Designing a minibinder for translation initiation factor IF-3

A tyrosine sits in a loop between two helical stretches of translation initiation factor IF-3 from Aquifex aeolicus, with charged residues and leucines nearby. The binder is a helical protein of 63 residues. Every structure and binding outcome here is computed, and none has been measured.

Target: MSKLKEYRVNRQIRAKECRLIDENGQQIGIVPIEEALKIAEEKGLDLVEIAPQAKPPVCKIMDYGKFKYELKKKEREARKKQREHQIEVKDIRMKVRIDEHDLQVKLKHMREFLEEGDKVKVWLRFRGRENIYPELGKKLAERIINELSDIAEVEVQPKKEGNFMIFVLAPKRKK

Starting binder: PSEMDRVIDELLQLLEDIEKGAISLDEAEREAKRLERKYGKYWQVRVLAEAAKELVEERRAKQ

Below, residues numbered up to 63 are the binder's, and higher numbers are the target's. Each step alters the baseline, the best design so far.

1. L55K replaces a leucine in binder helix 3. The starting design has no reliable pose, so no contacts can be assigned to L55. Would this variant be a stronger or a weaker candidate for binding?

Result: Much stronger, the model suggests, and it becomes the baseline. A pose emerges, although K55 only grazes target Y133. So light a contact hardly explains the gain, but a largely exposed position may suit a charge better than a hydrophobic group.

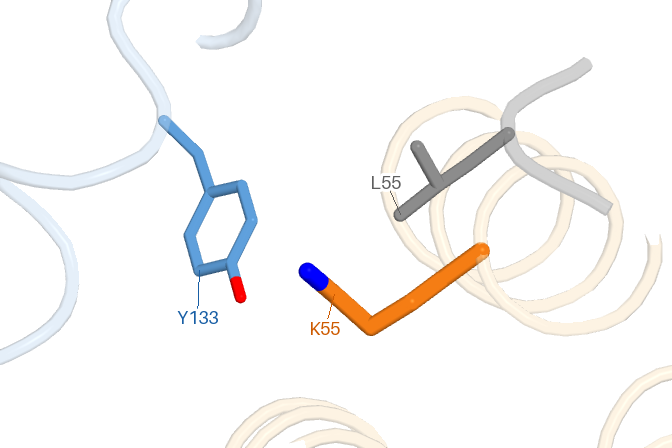
L55K beside target Y133, with the old side chain in gray, the new one in orange and target residues in blue. Here and below, any dashes link polar atoms that lie close in one sampled model; a bond that most other predictions lack is treated as absent in the text.

2. E16, in helix 1, forms a salt bridge with target R129. Predict the consequence of E16M for target engagement.

Result: Probably weaker engagement, so the baseline stands. Methionine rests against R129, and binder Q44 loses its packing on R97. In this setting, nonpolar contact apparently does not repay the lost charge pair.

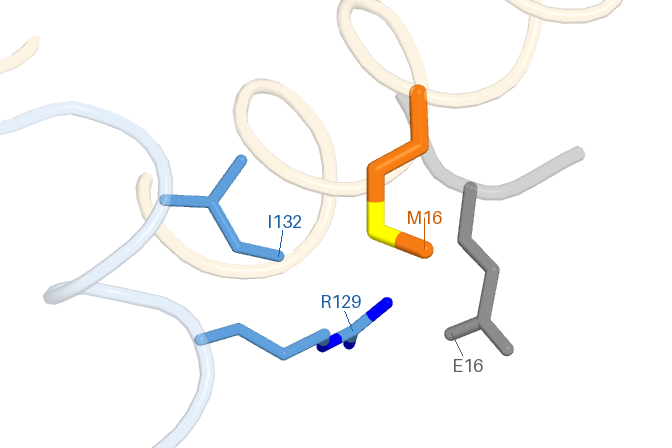
E16M with target R129 and I132.

3. Q44, in helix 3, hydrogen-bonds to the target backbone at V96 and I98 and packs against R97 and L136. Does Q44V do anything to binding?

Result: Yes, it is predicted to weaken it greatly, and no dependable pose remains. Valine's side chain cannot make those hydrogen bonds, on which this baseline may rely.

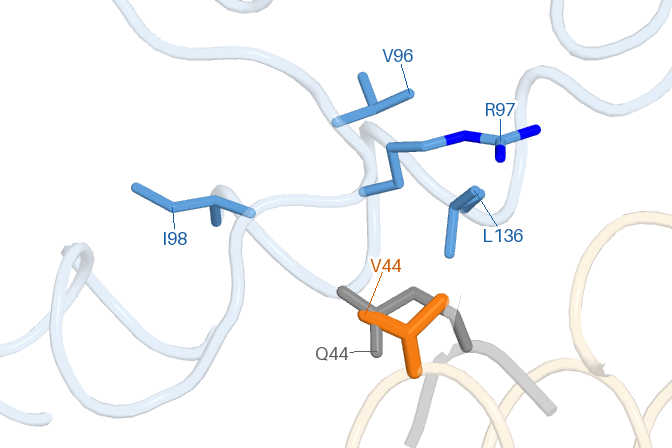
Q44V with target V96, R97, I98 and L136.

4. Q44E gives the same glutamine, with its bonds to V96 and I98, an acid in place of its amide. What happens to affinity?

Result: Predicted affinity falls steeply, again without a credible pose. Glutamate keeps the shape but cannot donate a hydrogen bond, and its charge probably sits poorly near backbone carbonyls. Q44 stays.

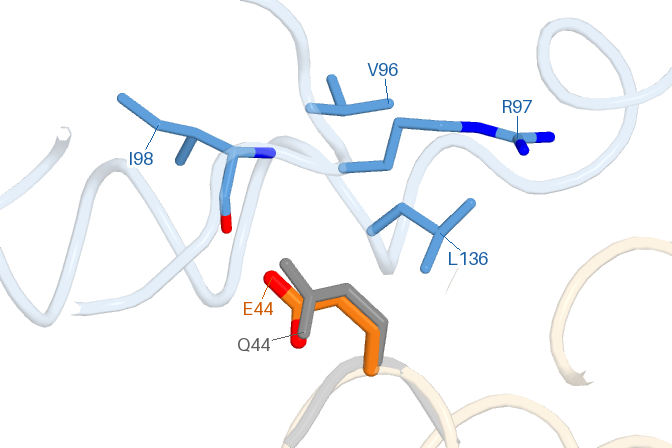
Q44E laid onto the earlier design's pose, with target V96, R97, I98 and L136.

5. L15, in helix 1, lies against target Y133. Would L15Y make a stronger or a weaker candidate?

Result: Weaker, according to the model, and leucine stays. The new ring still meets Y133, but L12 shifts from Y133 to E130, Q44 loses its bond to V96, and V47 leaves E135. The extra bulk seems to unsettle the surrounding fit.

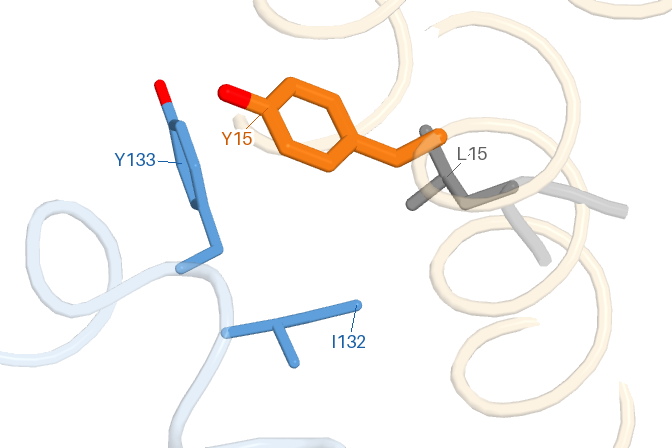
L15Y with target I132 and Y133.

6. V47, in helix 3, nestles against target E135, L136 and K139. Predict the consequence of V47A.

Result: Probably much weaker engagement. Alanine touches only K139, and a new hydrogen bond from the D5 backbone to R97 does not compensate. Valine, which is retained, likely fills a space that alanine leaves open.

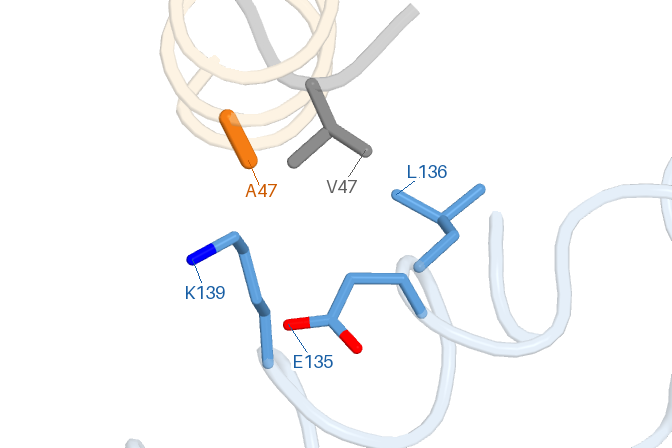
V47A with target E135, L136 and K139.

7. K55 just brushes target Y133. Does K55I do anything to binding?

Result: Yes, computed binding weakens, so lysine stays. I55 finds no lasting contact, although the D5 backbone bonds to R97 and L12 reaches E130. Both leucine and isoleucine trail lysine here, consistent with a preference for a long, polar side chain.

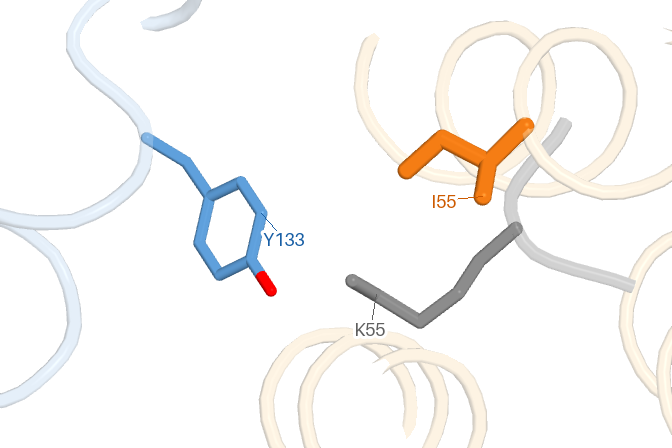
K55I beside target Y133.

8. In helix 1, M4 rests on target D99, I8 lies against R97, and D9 forms a salt bridge with R97. What happens to affinity with M4I/I8W/D9Y?

Result: Predicted affinity drops sharply, no trustworthy pose is found, and the baseline is unchanged. Two large rings may crowd R97 just as it loses an acidic partner, but no single substitution can be blamed.

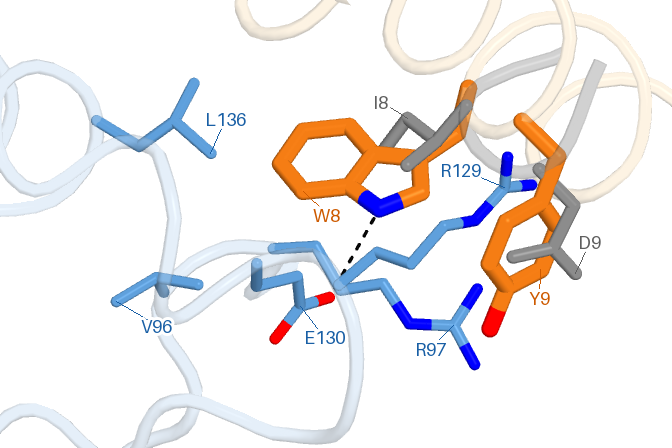
I8W and D9Y with target V96, R97, R129, E130 and L136.

9. E16 pairs with target R129, Q44 bonds to the V96 and I98 backbone while touching R97 and L136, and A51 in helix 3 has no regular contact. Would E16M/Q44P/A51L be a stronger or a weaker candidate?

Result: Far stronger by prediction, and all three substitutions enter the baseline. M16 packs on R129 and Y133, P44 on L136, and L51 on Y133 and E135. The backbones of L15 and M16 now hydrogen-bond to Y133. W43 trades L136 for R143, while V47 lets go of E135 and L48 of Y133.

The binder appears to reseat around the tyrosine, making the bonds from Q44 dispensable, and proline may be tolerated because it lies near the start of its helix. E16M was unfavorable alone, so context seems to matter, but the credit cannot be divided.

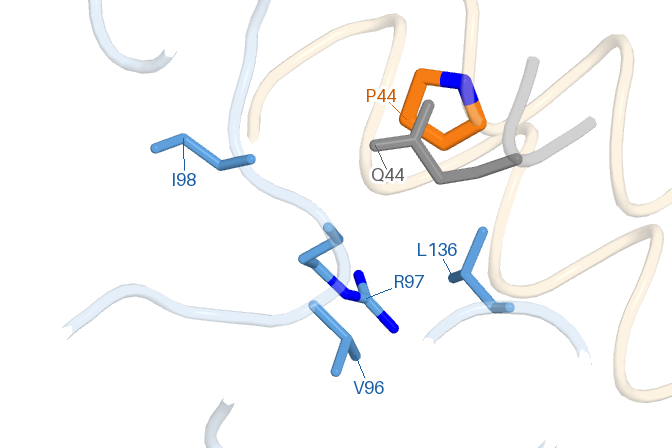
Q44P with target V96, R97, I98 and L136.

10. L12, in helix 1, and M16 both touch target R129 and Y133, with the M16 backbone also bonded to Y133. L51 covers Y133 and E135. Predict the consequence of L12N/M16L/L51S.

Result: Probably far weaker engagement, with no convincing pose, and the variant is dropped. Asparagine and serine plausibly strip nonpolar cover from Y133, though their effects cannot be separated from that of M16L.

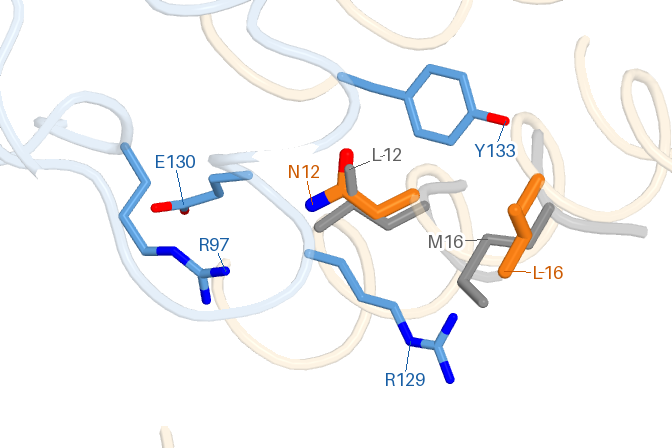
L12N and M16L with target R97, R129, E130 and Y133.

11. D9 pairs with target R97, L15 packs on Y133 and bonds to it through the backbone, and L51 touches Y133 and E135. Does D9E/L15I/L51M do anything to binding?

Result: Yes, modelled binding is much weaker, and the baseline holds. E9 bridges both R97 and R129, and I15 and M51 keep their packing partners. However, the backbone bonds to Y133 from positions 15 and 16 both disappear. Exact seating of the tyrosine may matter more than an extra salt bridge, though the responsible substitution is unknown.

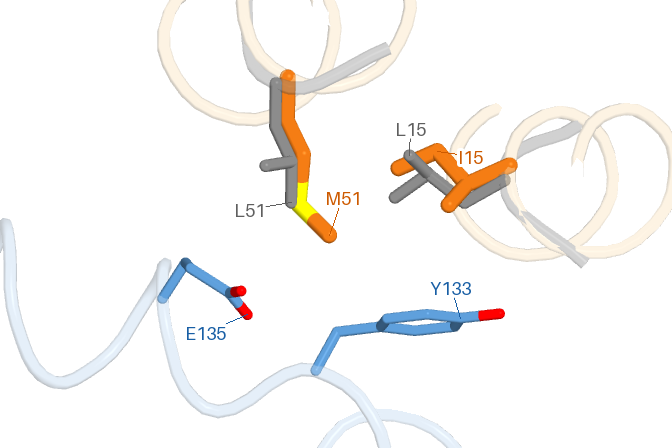
L51M and L15I with target Y133 and E135.

12. E19, in helix 1, hydrogen-bonds to target Y133 and packs against it. What happens to affinity when E19D is introduced?

Result: Predicted affinity rises, and D19 joins the baseline. Aspartate keeps both interactions, and K55 now settles against Y133. The shorter acid may hold the tyrosine with less flexibility to give up.

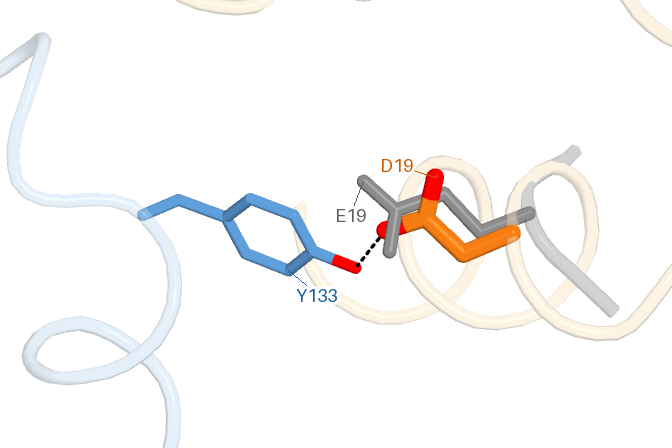
E19D beside target Y133.

13. D9 still forms its salt bridge with target R97. Would D9G be a stronger or a weaker candidate?

Result: Weaker, the calculation suggests, so aspartate stays. Glycine makes only a glancing contact with R129. Losing the charge pair is a likely cause, and glycine may also loosen the helix.

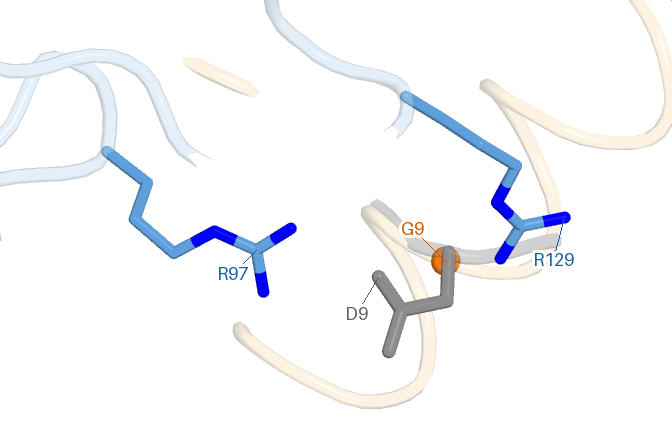
D9G with target R97 and R129.

14. L48, in helix 3, leans on target L136. Predict the consequence of L48A.

Result: Probably little change in engagement, and the baseline keeps leucine. Alanine scarcely reaches L136, P44 loses that contact, and D19 no longer packs on Y133. These losses seem cheap, suggesting that leucine's bulk contributes little here.

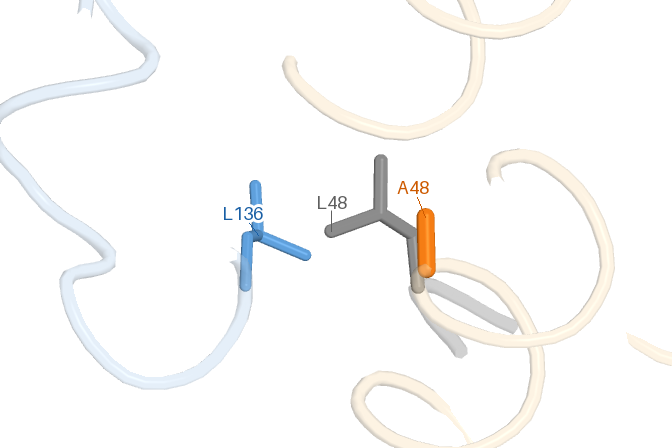
L48A beside target L136.

15. L12 sits against target R129 and Y133. Does L12W do anything to binding?

Result: Yes, it is expected to weaken it, and leucine stays. Tryptophan spreads across R97, R129, E130, Y133 and L136, and W43 gains L136, but the M16 backbone bond to Y133 is lost. As in step 11, added contacts may come at the expense of the tyrosine's seating.

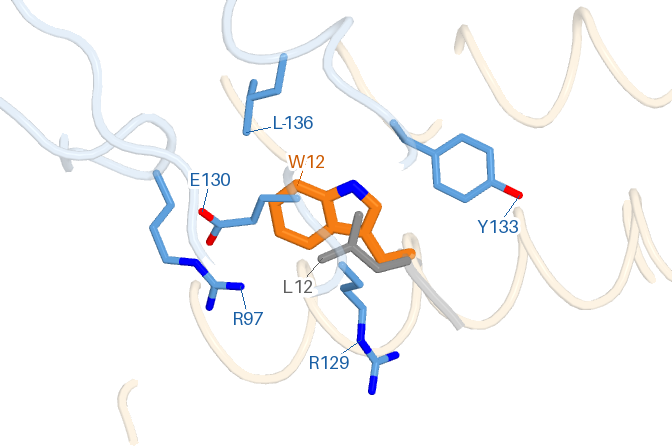
L12W with target R97, R129, E130, Y133 and L136.

16. M4 lies against target D99. What happens to affinity with M4N?

Result: Computed affinity falls, so methionine remains. N4 keeps no stable contact, and L12 slips off Y133, although the D5 backbone bonds to R97 and Y42 bonds to the R97 backbone. Methionine's reach may help anchor this end of helix 1.

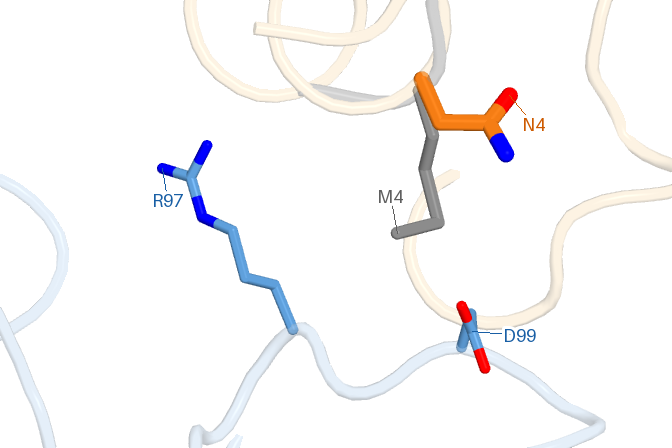
M4N with target R97 and D99.

17. V47 now packs against target L136 and K139. Would V47M be a stronger or a weaker candidate?

Result: Much weaker in the model, and valine stays. Methionine touches only K139, L12 loses R129 and Y133, and D19 stops packing on Y133. Since smaller and longer side chains both fare poorly, the space seems to fit compact, branched valine.

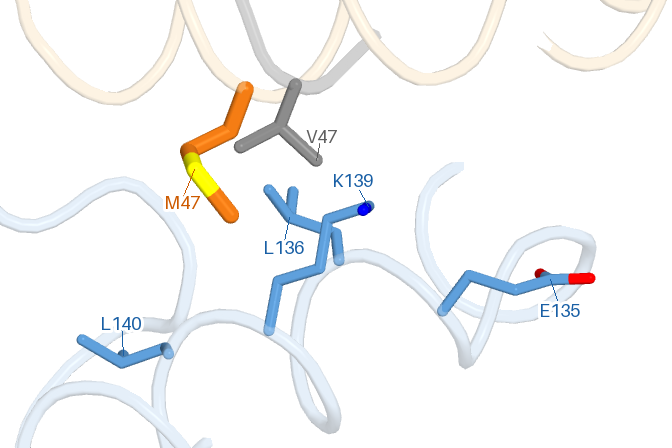
V47M with target E135, L136, K139 and L140.

18. L15 packs against target Y133 and hydrogen-bonds to it through the backbone. Predict the consequence of L15W.

Result: Probably far weaker engagement, with no reliable pose, so leucine is kept. Together with L15Y, this suggests there is too little room for an aromatic ring.

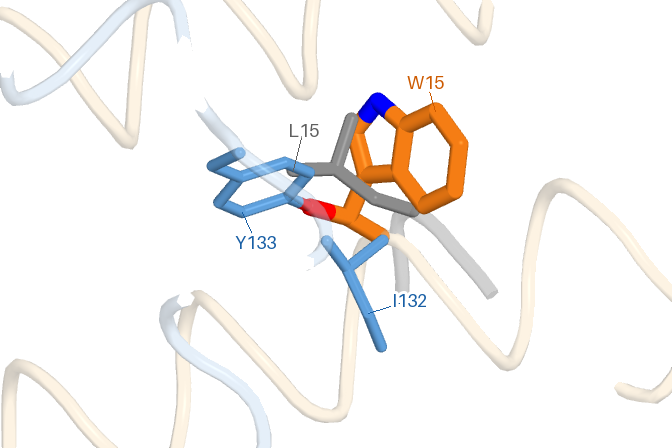
L15W with target I132 and Y133.

The best design overall is the baseline from step 12, carrying E16M/E19D/Q44P/A51L/L55K. Its modelled interface is well defined, and it is predicted to bind far better than the starting design.

Final binder: PSEMDRVIDELLQLLMDIDKGAISLDEAEREAKRLERKYGKYWPVRVLAELAKEKVEERRAKQ

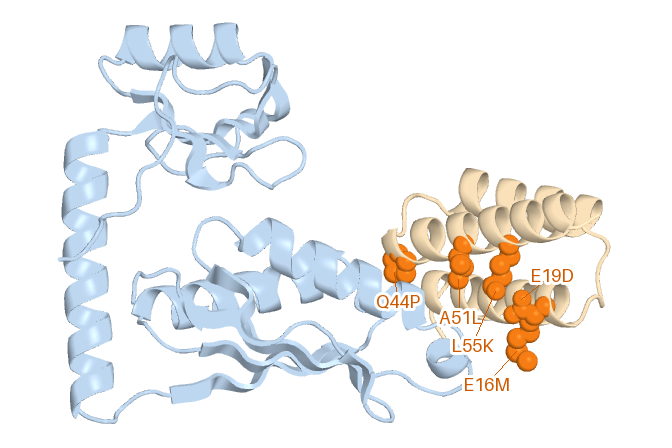
The final complex, with the target in pale blue, the binder in pale orange and side chains that differ from the start as orange spheres.

The predictions favor a binder that closely surrounds target Y133. Nonpolar, nonaromatic side chains at binder positions 12, 15, 16 and 51 supply the packing, while the backbones of 15 and 16 and a short acid at 19 supply hydrogen bonds. Lysine is preferred at 55. M16, P44 and L51 are supported only as a set.

Around the tyrosine, the modelled interface pairs binder D5 and D9 with target R97, rests I8 on that arginine and M4 on D99, and bonds Q13 to R129. In helix 3, valine at 47 fits against L136 and K139, P44 meets R97 and L136, and W43 lies across K139, L140 and R143. Position 48 tolerates alanine.

The predictions argue against aromatic rings at 12 or 15, alanine or methionine at 47, leucine or isoleucine at 55, glycine at 9 and asparagine at 4. They also disfavor gaining contacts at the cost of the backbone hydrogen bonds to Y133.